User: The target is a bacterial PD(D/E)XK endonuclease domain-containing protein: MKKEQFTSWHVGVAAEAIAAAQFARCGVAVSVQYGADQPEYDLVVVEGDQILKVSVKGSKDGGWGLTQSYKKGRDYHEATQAWLEAHGKKTIFCLVQFKGVELGEMPRVYLATPSEIATVLDSSRAGNGDTILHEYKEWSDKGVAAGTIDQIPSSWVFSEERLREMLDKHS

The starting minibinder is: MRTIYDIVEEFPEEDKENGRRLIEMLKQFEKETGLTGIPAVQDFRADVWENGADEIRELGSELMDEYEDLLHEQEAEAAAQ

Co-folded model of the target and the binder:
């Protein structure tokens, strides 16, 4: 019941709200973009003279499809490069995962730059590339990636330290 | 020789209907795009994740990942002849 009622549309709404709350809990100013024709970012995070434009991406399925629209007519690495060229200096990403998360629990939240995401995507599936950023994926022993694991680096986990790093390097 | 239908038959019973639906969607995608083989599987996987109904998106990526691996295995076996 919960999975069928919690659609990808609701995931986007929930992810944005969770992200805004987590930034606010770090004591930084948070502005939520509202209205039609929104810019590419969903949030603006401000501390003093430092400003971050944040794109929020939610997921309920264990993975985020960030480069999917760039795949047609390209191999995986070309798709990732095209996505990076389009996004590389525009925003950082706040990734929110709801898979296996009950209503009374906090979803898992990560912060990453487009460059960090592209690096992980290019190395995915034993270097063959991917268009889905997996929170955790163990590849088949018989496949091209023969038992390797792709997962979100632990250093991306949302924290005051990770936010500070983002503000200092990407604002 | 193992096929994409064999992969779907190994799914939990509750996923088999959607797995068969995904096979038919792949066939239609191949007709519309003119793609075949691994390129078709990869582009279809991306299309389903972006444009597919909620109930098939995760299963679609899982099925296409397994089918791509099967196709790679079959190409490697053929090349070893």
């Amino acid at each position: 019941m919960k999975k069928e009622q919690f659609t990808s549309w609701h995931v986007g709404v929930a992810a944005e709200a969770i992200a805004a709350a987590q930034f606010a809990r770090c004591g930084v100013a948070v502005s939520v973009q509202y209205g039609a024709d929104q810019p590419e970012y969903d949030l603006v995070v401000v501390e003093g003279d430092q400003i971050l434009k944040v794109s929020v991406k939610g997921s309920k399925d264990g993975g985020w499809g960030l480069t999917q629209s760039y795949k047609k007519g390209r191999d995986y690495h070309e798709a990732t490069q095209a996505w990076l060229e389009a996004h590389g200096k525009k925003t950082i990403f706040c990734l929110v995962q709801f898979k296996g998360v009950e209503l009374g629990e906090m979803p898992r939240v990560y912060l990453a730059t487009p460059s960090e995401i592209a690096t992980v995507l290019d190395s995915s599936r034993a270097g063959n590339g991917d268009t889905i950023l997996h929170e955790y994926k163990e590849w088949s022993d018989k496949g091209v990636a023969a038992g390797t694991i792709d997962q979100i680096p632990s250093s991306w986990v949302f924290s005051e330290e990770r936010l500070r790093e983002m503000l200092d390097k990407h604002s | 020789m193992r096929t994409i239908y064999d992969i779907v038959e190994e799914f939990p019973e509750e996923d088999k209907e959607n797995g068969r639906r995904l096979i038919e969607m792949l066939k239609q995608f191949e007709k519309e795009t003119g793609l075949t083989g691994i390129p078709a599987v990869q582009d279809f996987r991306a299309d389903v994740w972006e444009n597919g109904a909620d109930e098939i998106r995760e299963l679609g990526s899982e099925l296409m990942d397994e089918y791509e691996d099967l196709l790679h295995e079959q190409e490697a076996e053929a090349a070893a002849q």

Expert: All structures and binding outcomes here are computed predictions, not measurements.

User: What does D65→E + E68→R do in the binder's helix 4?

Expert: The modelled interface deteriorates sharply, leaving no reliable pose. Both original acids form salt bridges with target R125, and D65 also pairs with target K137. Arginine may be repelled by R125, though the edits are not separated.

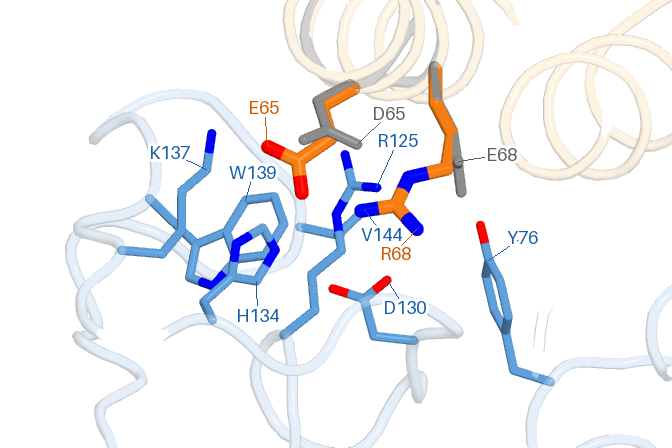
D65→E + E68→R on the earlier pose near target R125 and K137, with old side chains gray, new ones orange and target residues blue. Here and below, any dashes link polar atoms that lie close in one sampled model; the discussion ignores those that don't recur across predictions.

User: What about R57→K + S61→A, also in helix 4?

Expert: The modelled interface improves, making this the current lead. R57 hydrogen-bonds to target S8, whereas K57 forms a salt bridge with target D61. Binder S61 only grazes target I132, while A61 rests against target W139. The pose shifts too, pairing binder E10 with target K142, so the gain may extend beyond the edited sites.

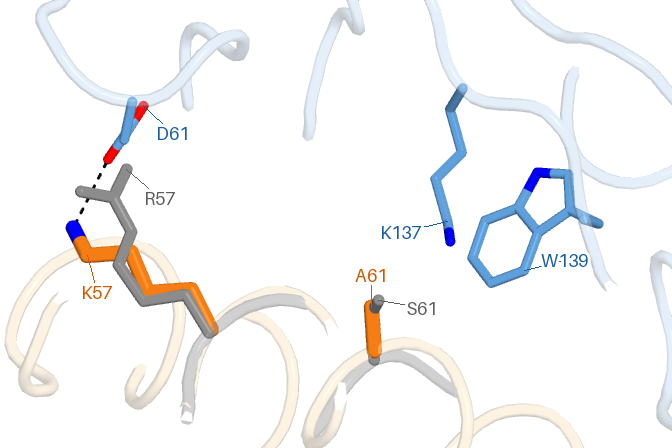
R57→K + S61→A near target D61 and W139, with the old binder laid onto the new pose.

User: And Q42→L in helix 3 + D54→E in helix 4?

Expert: This is strongly disfavored by the calculation, with no dependable placement. Q42 lies against target K71 and Y76 and hydrogen-bonds to K71, which a leucine side chain cannot do. D54 has no steady contact, making position 42 the likelier cause.

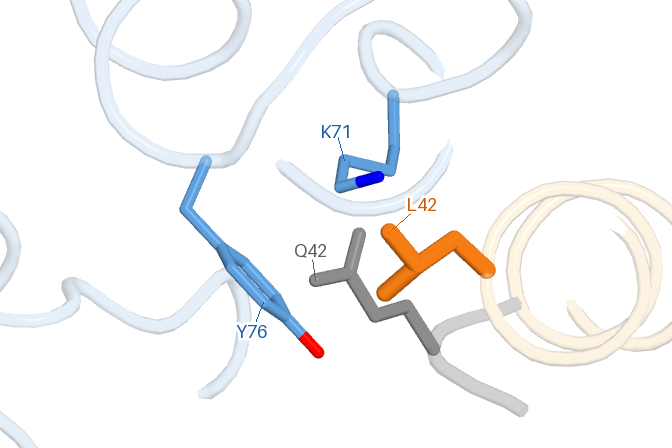
Q42→L beside target K71 and Y76.

User: How does E10→P in helix 1 + D65→E fare?

Expert: It is predicted to bind much more weakly. Proline loses the salt bridge to target K142 and may distort the helix. In the current lead, D65 pairs with target R125 and hydrogen-bonds to the backbone of V144 and A145. In a shifted pose, the longer E65 gives these up, pairing with target K137 and staying against W139.

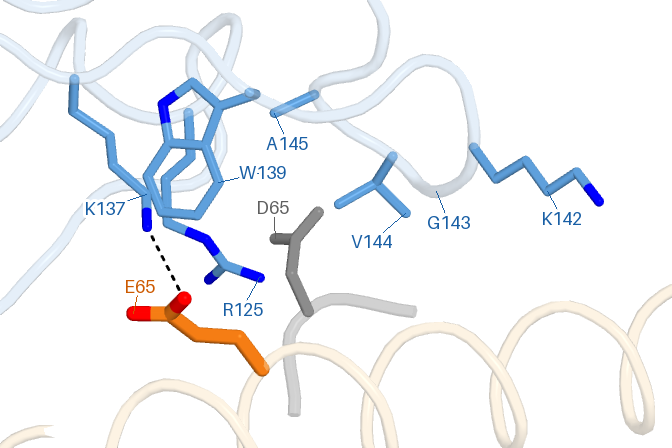
D65→E among target R125, K137, W139 and V144.

User: What comes of E62→D + E66→L in helix 4?

Expert: The computed outcome is essentially unchanged, so the current lead stays. The shorter D62 keeps its salt bridge to target K137 but loses contact with W139 and S140. L66 touches target K142 as E66 does, suggesting that charge is dispensable there.

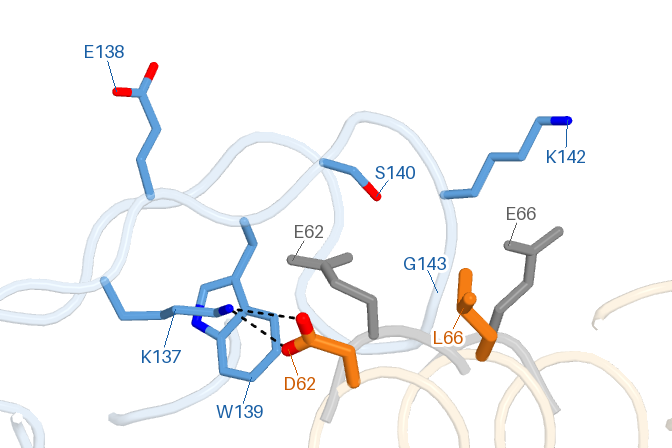
E62→D + E66→L near target K137, S140 and K142.

User: And R45→H in helix 3 + E62→H?

Expert: The pair is computed to be highly unfavorable, and no trustworthy pose emerges. R45 forms a salt bridge with target D130 and a hydrogen bond with H134, while E62 pairs with target K137. Mostly neutral histidines probably replace neither salt bridge.

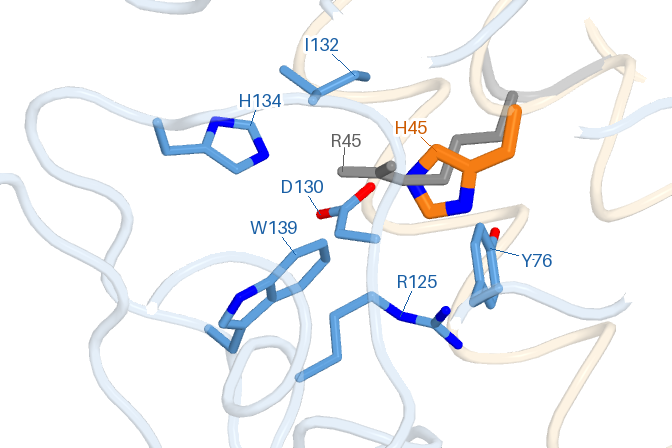
R45→H on the earlier pose, near target D130, H134 and W139.

User: What does A46→L in helix 3 + D69→Y in helix 4 give?

Expert: The modelled interface deteriorates. L46 reaches beyond alanine's contact with target Q68 to K71, T131 and I132, while Y69 keeps aspartate's contacts with target G143 and V144. Binder R45, W49 and D65 each lose some packing, so the added bulk may disturb the fit.

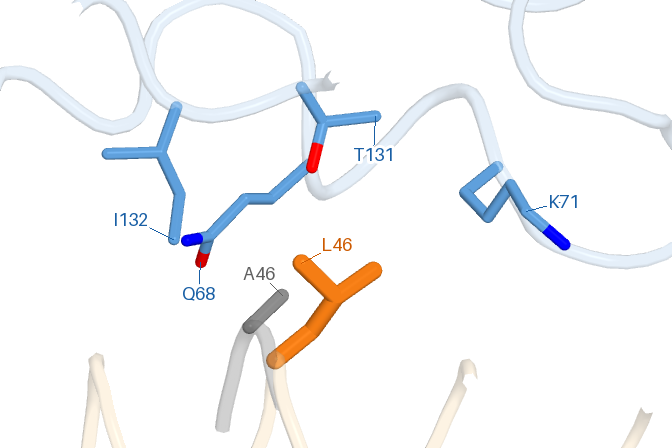
A46→L among target Q68, K71, T131 and I132.

User: What happens with E62→K + D65→N?

Expert: The calculation heavily disfavors it and finds no convincing pose. The original acids pair with target K137 and R125, respectively. One charge is reversed and the other removed, and lysine facing K137 is a plausible source of repulsion.

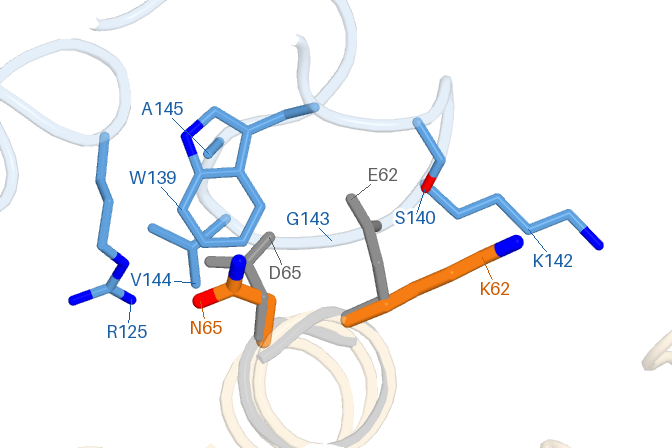
E62→K + D65→N on the earlier pose, near target R125, W139 and S140.

User: How about D65→F + H72→M in helix 4?

Expert: Predicted binding is far weaker, with no settled pose. H72 only brushes target V144, but D65 nestles against target W139 and the G143–A145 loop. Phenylalanine may be too large for that space.

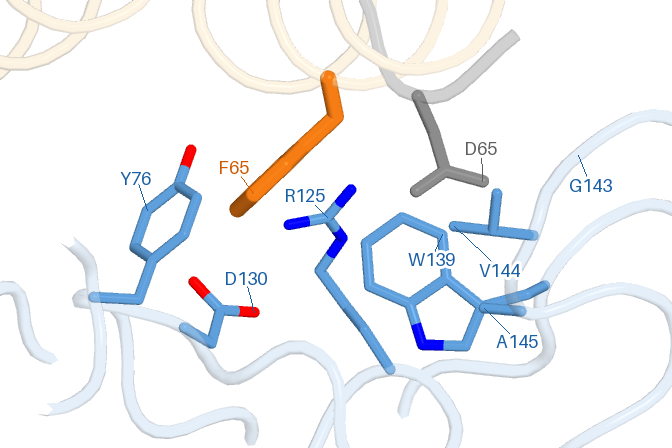
D65→F near target W139, G143, V144 and A145.

User: And R45→Y + D65→T?

Expert: This is favored by the calculation and becomes the current lead. Y45 replaces arginine's salt bridge to target D130 with a hydrogen bond, keeps the bond to H134, and packs against I132 as well as W139. The compact T65 gives up target R125 but retains W139 and the backbone hydrogen bond with V144. Fit seems to matter more than charge here, though neither edit is tested alone.

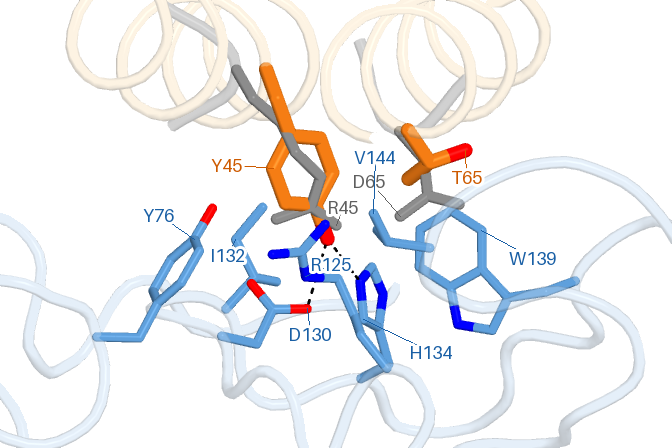
R45→Y + D65→T among target D130, I132, H134, W139 and V144.

User: What follows from E58→P + E66→I in helix 4?

Expert: The modelled interface deteriorates greatly. P58 loses glutamate's salt bridge to target K137, and proline tends to break helices. I66 still touches target K142, so suspicion falls mainly on the proline.

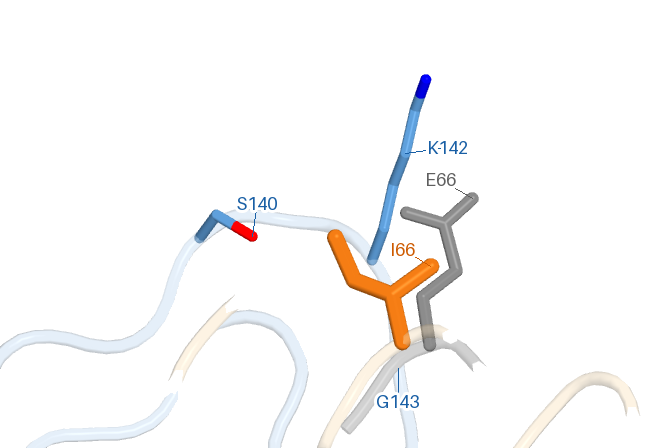
E66→I beside target K142.

User: What about Q42→H + A61→E?

Expert: These are computed to be very unfavorable, yielding no reliable pose. Histidine may not reproduce Q42's hydrogen bond to target K71, and glutamate puts a larger, charged group where A61 meets target W139. Either could be responsible.

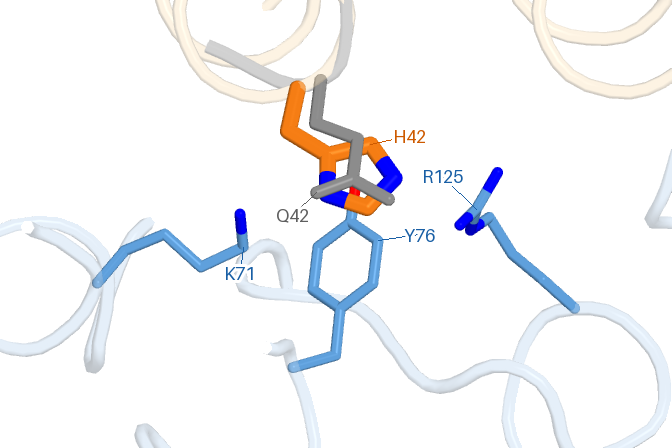
Q42→H on the earlier pose, near target K71 and Y76.

User: And E58→R + T65→Y?

Expert: The variant is predicted to bind far more weakly. R58 loses the salt bridge to target K137 and touches D61 instead. Y65 leaves target V144 and hydrogen-bonds to D130 and H134. As the pose shifts, binder Y45 loses target H134 and W139, suggesting that the tyrosines compete for one site.

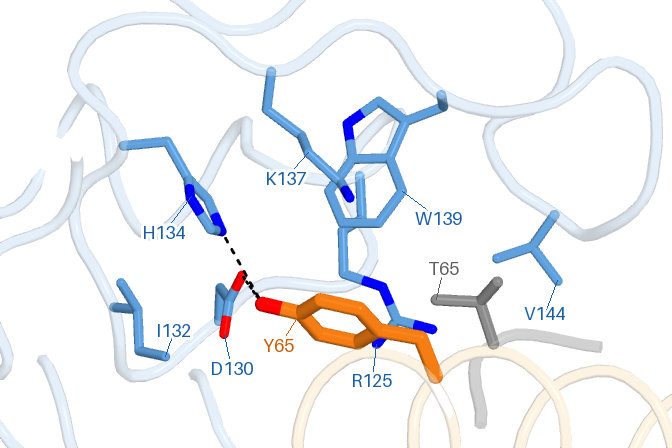
T65→Y near target D130, H134, W139 and V144.

User: What does E50→L in helix 3 + H72→Y do?

Expert: The modelled interface improves, and this is now the current lead. E50 scarcely reaches target D61, whereas L50 packs against target G65 and I132. Y72 turns histidine's glancing contact with target V144 into real packing. Both plausibly help by covering nonpolar surface.

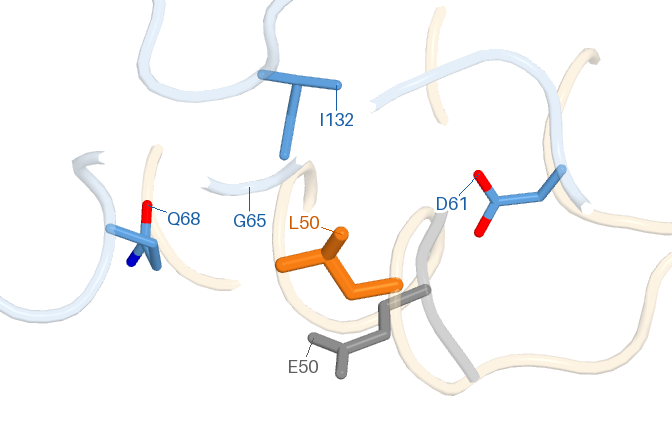
E50→L near target D61, G65 and I132.

User: How does D43→G in helix 3 + E68→L turn out?

Expert: It is strongly disfavored by the calculation, without a credible pose. Glycine removes D43's hydrogen bond to target Q68 and may loosen the helix. Leucine cannot keep binder E68's salt bridge to target R125.

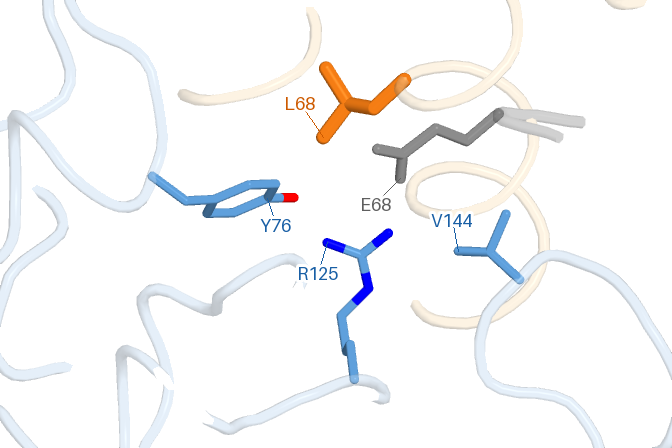
E68→L near target R125 and V144.

User: And W49→F in helix 3 + E62→D?

Expert: Predicted binding is about the same, and the current lead stands. F49 loses tryptophan's hydrogen bond to target D61 but still packs against D61, I132 and H134, adding G63. D62 keeps target K137 and the S140 backbone bond. Aromatic packing and negative charge appear sufficient at these respective positions.

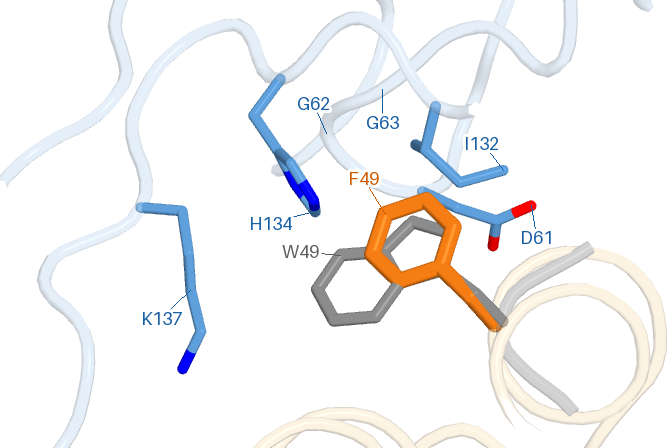
W49→F among target D61, G63, I132 and H134.

User: Which design is best overall, and what does this target want?

Expert: The best carries R57→K + S61→A, R45→Y + D65→T and E50→L + H72→Y, and is predicted to bind far more tightly than the start: MRTIYDIVEEFPEEDKENGRRLIEMLKQFEKETGLTGIPAVQDFYADVWLNGADEIKELGAELMTEYEDLLYEQEAEAAAQ

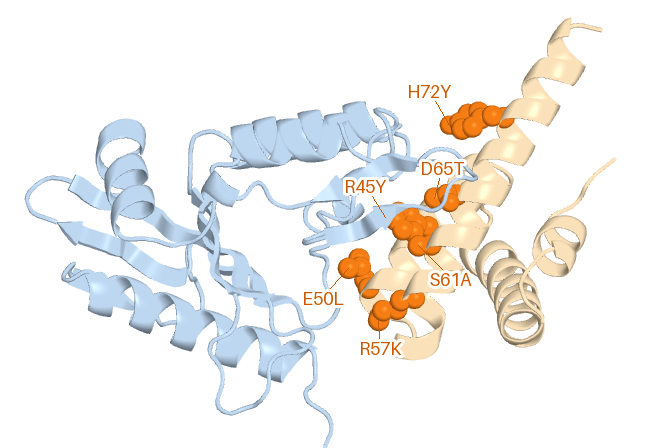
The final complex, with the target pale blue, the binder pale orange and changed side chains as orange spheres.

Edits come in pairs, so individual preferences are inferred. On binder helix 3, the predictions favor Y45, an aromatic at 49 and L50, covering target I132 and its surroundings. They also favor a small A46, with polar Q42 and D43 bonding to target K71 and Q68.

On binder helix 4, they favor K57 facing target D61, acids at 58 and 62 facing K137, and E68 facing R125. Compact A61 and T65 suit target W139, and Y72 suits V144. Binder E10 adds a salt bridge to target K142, while position 66 tolerates leucine.

The predictions argue against helix prolines or glycine at the interface, positive charges facing target R125 or K137, and long or bulky side chains at binder positions 46, 61 and 65.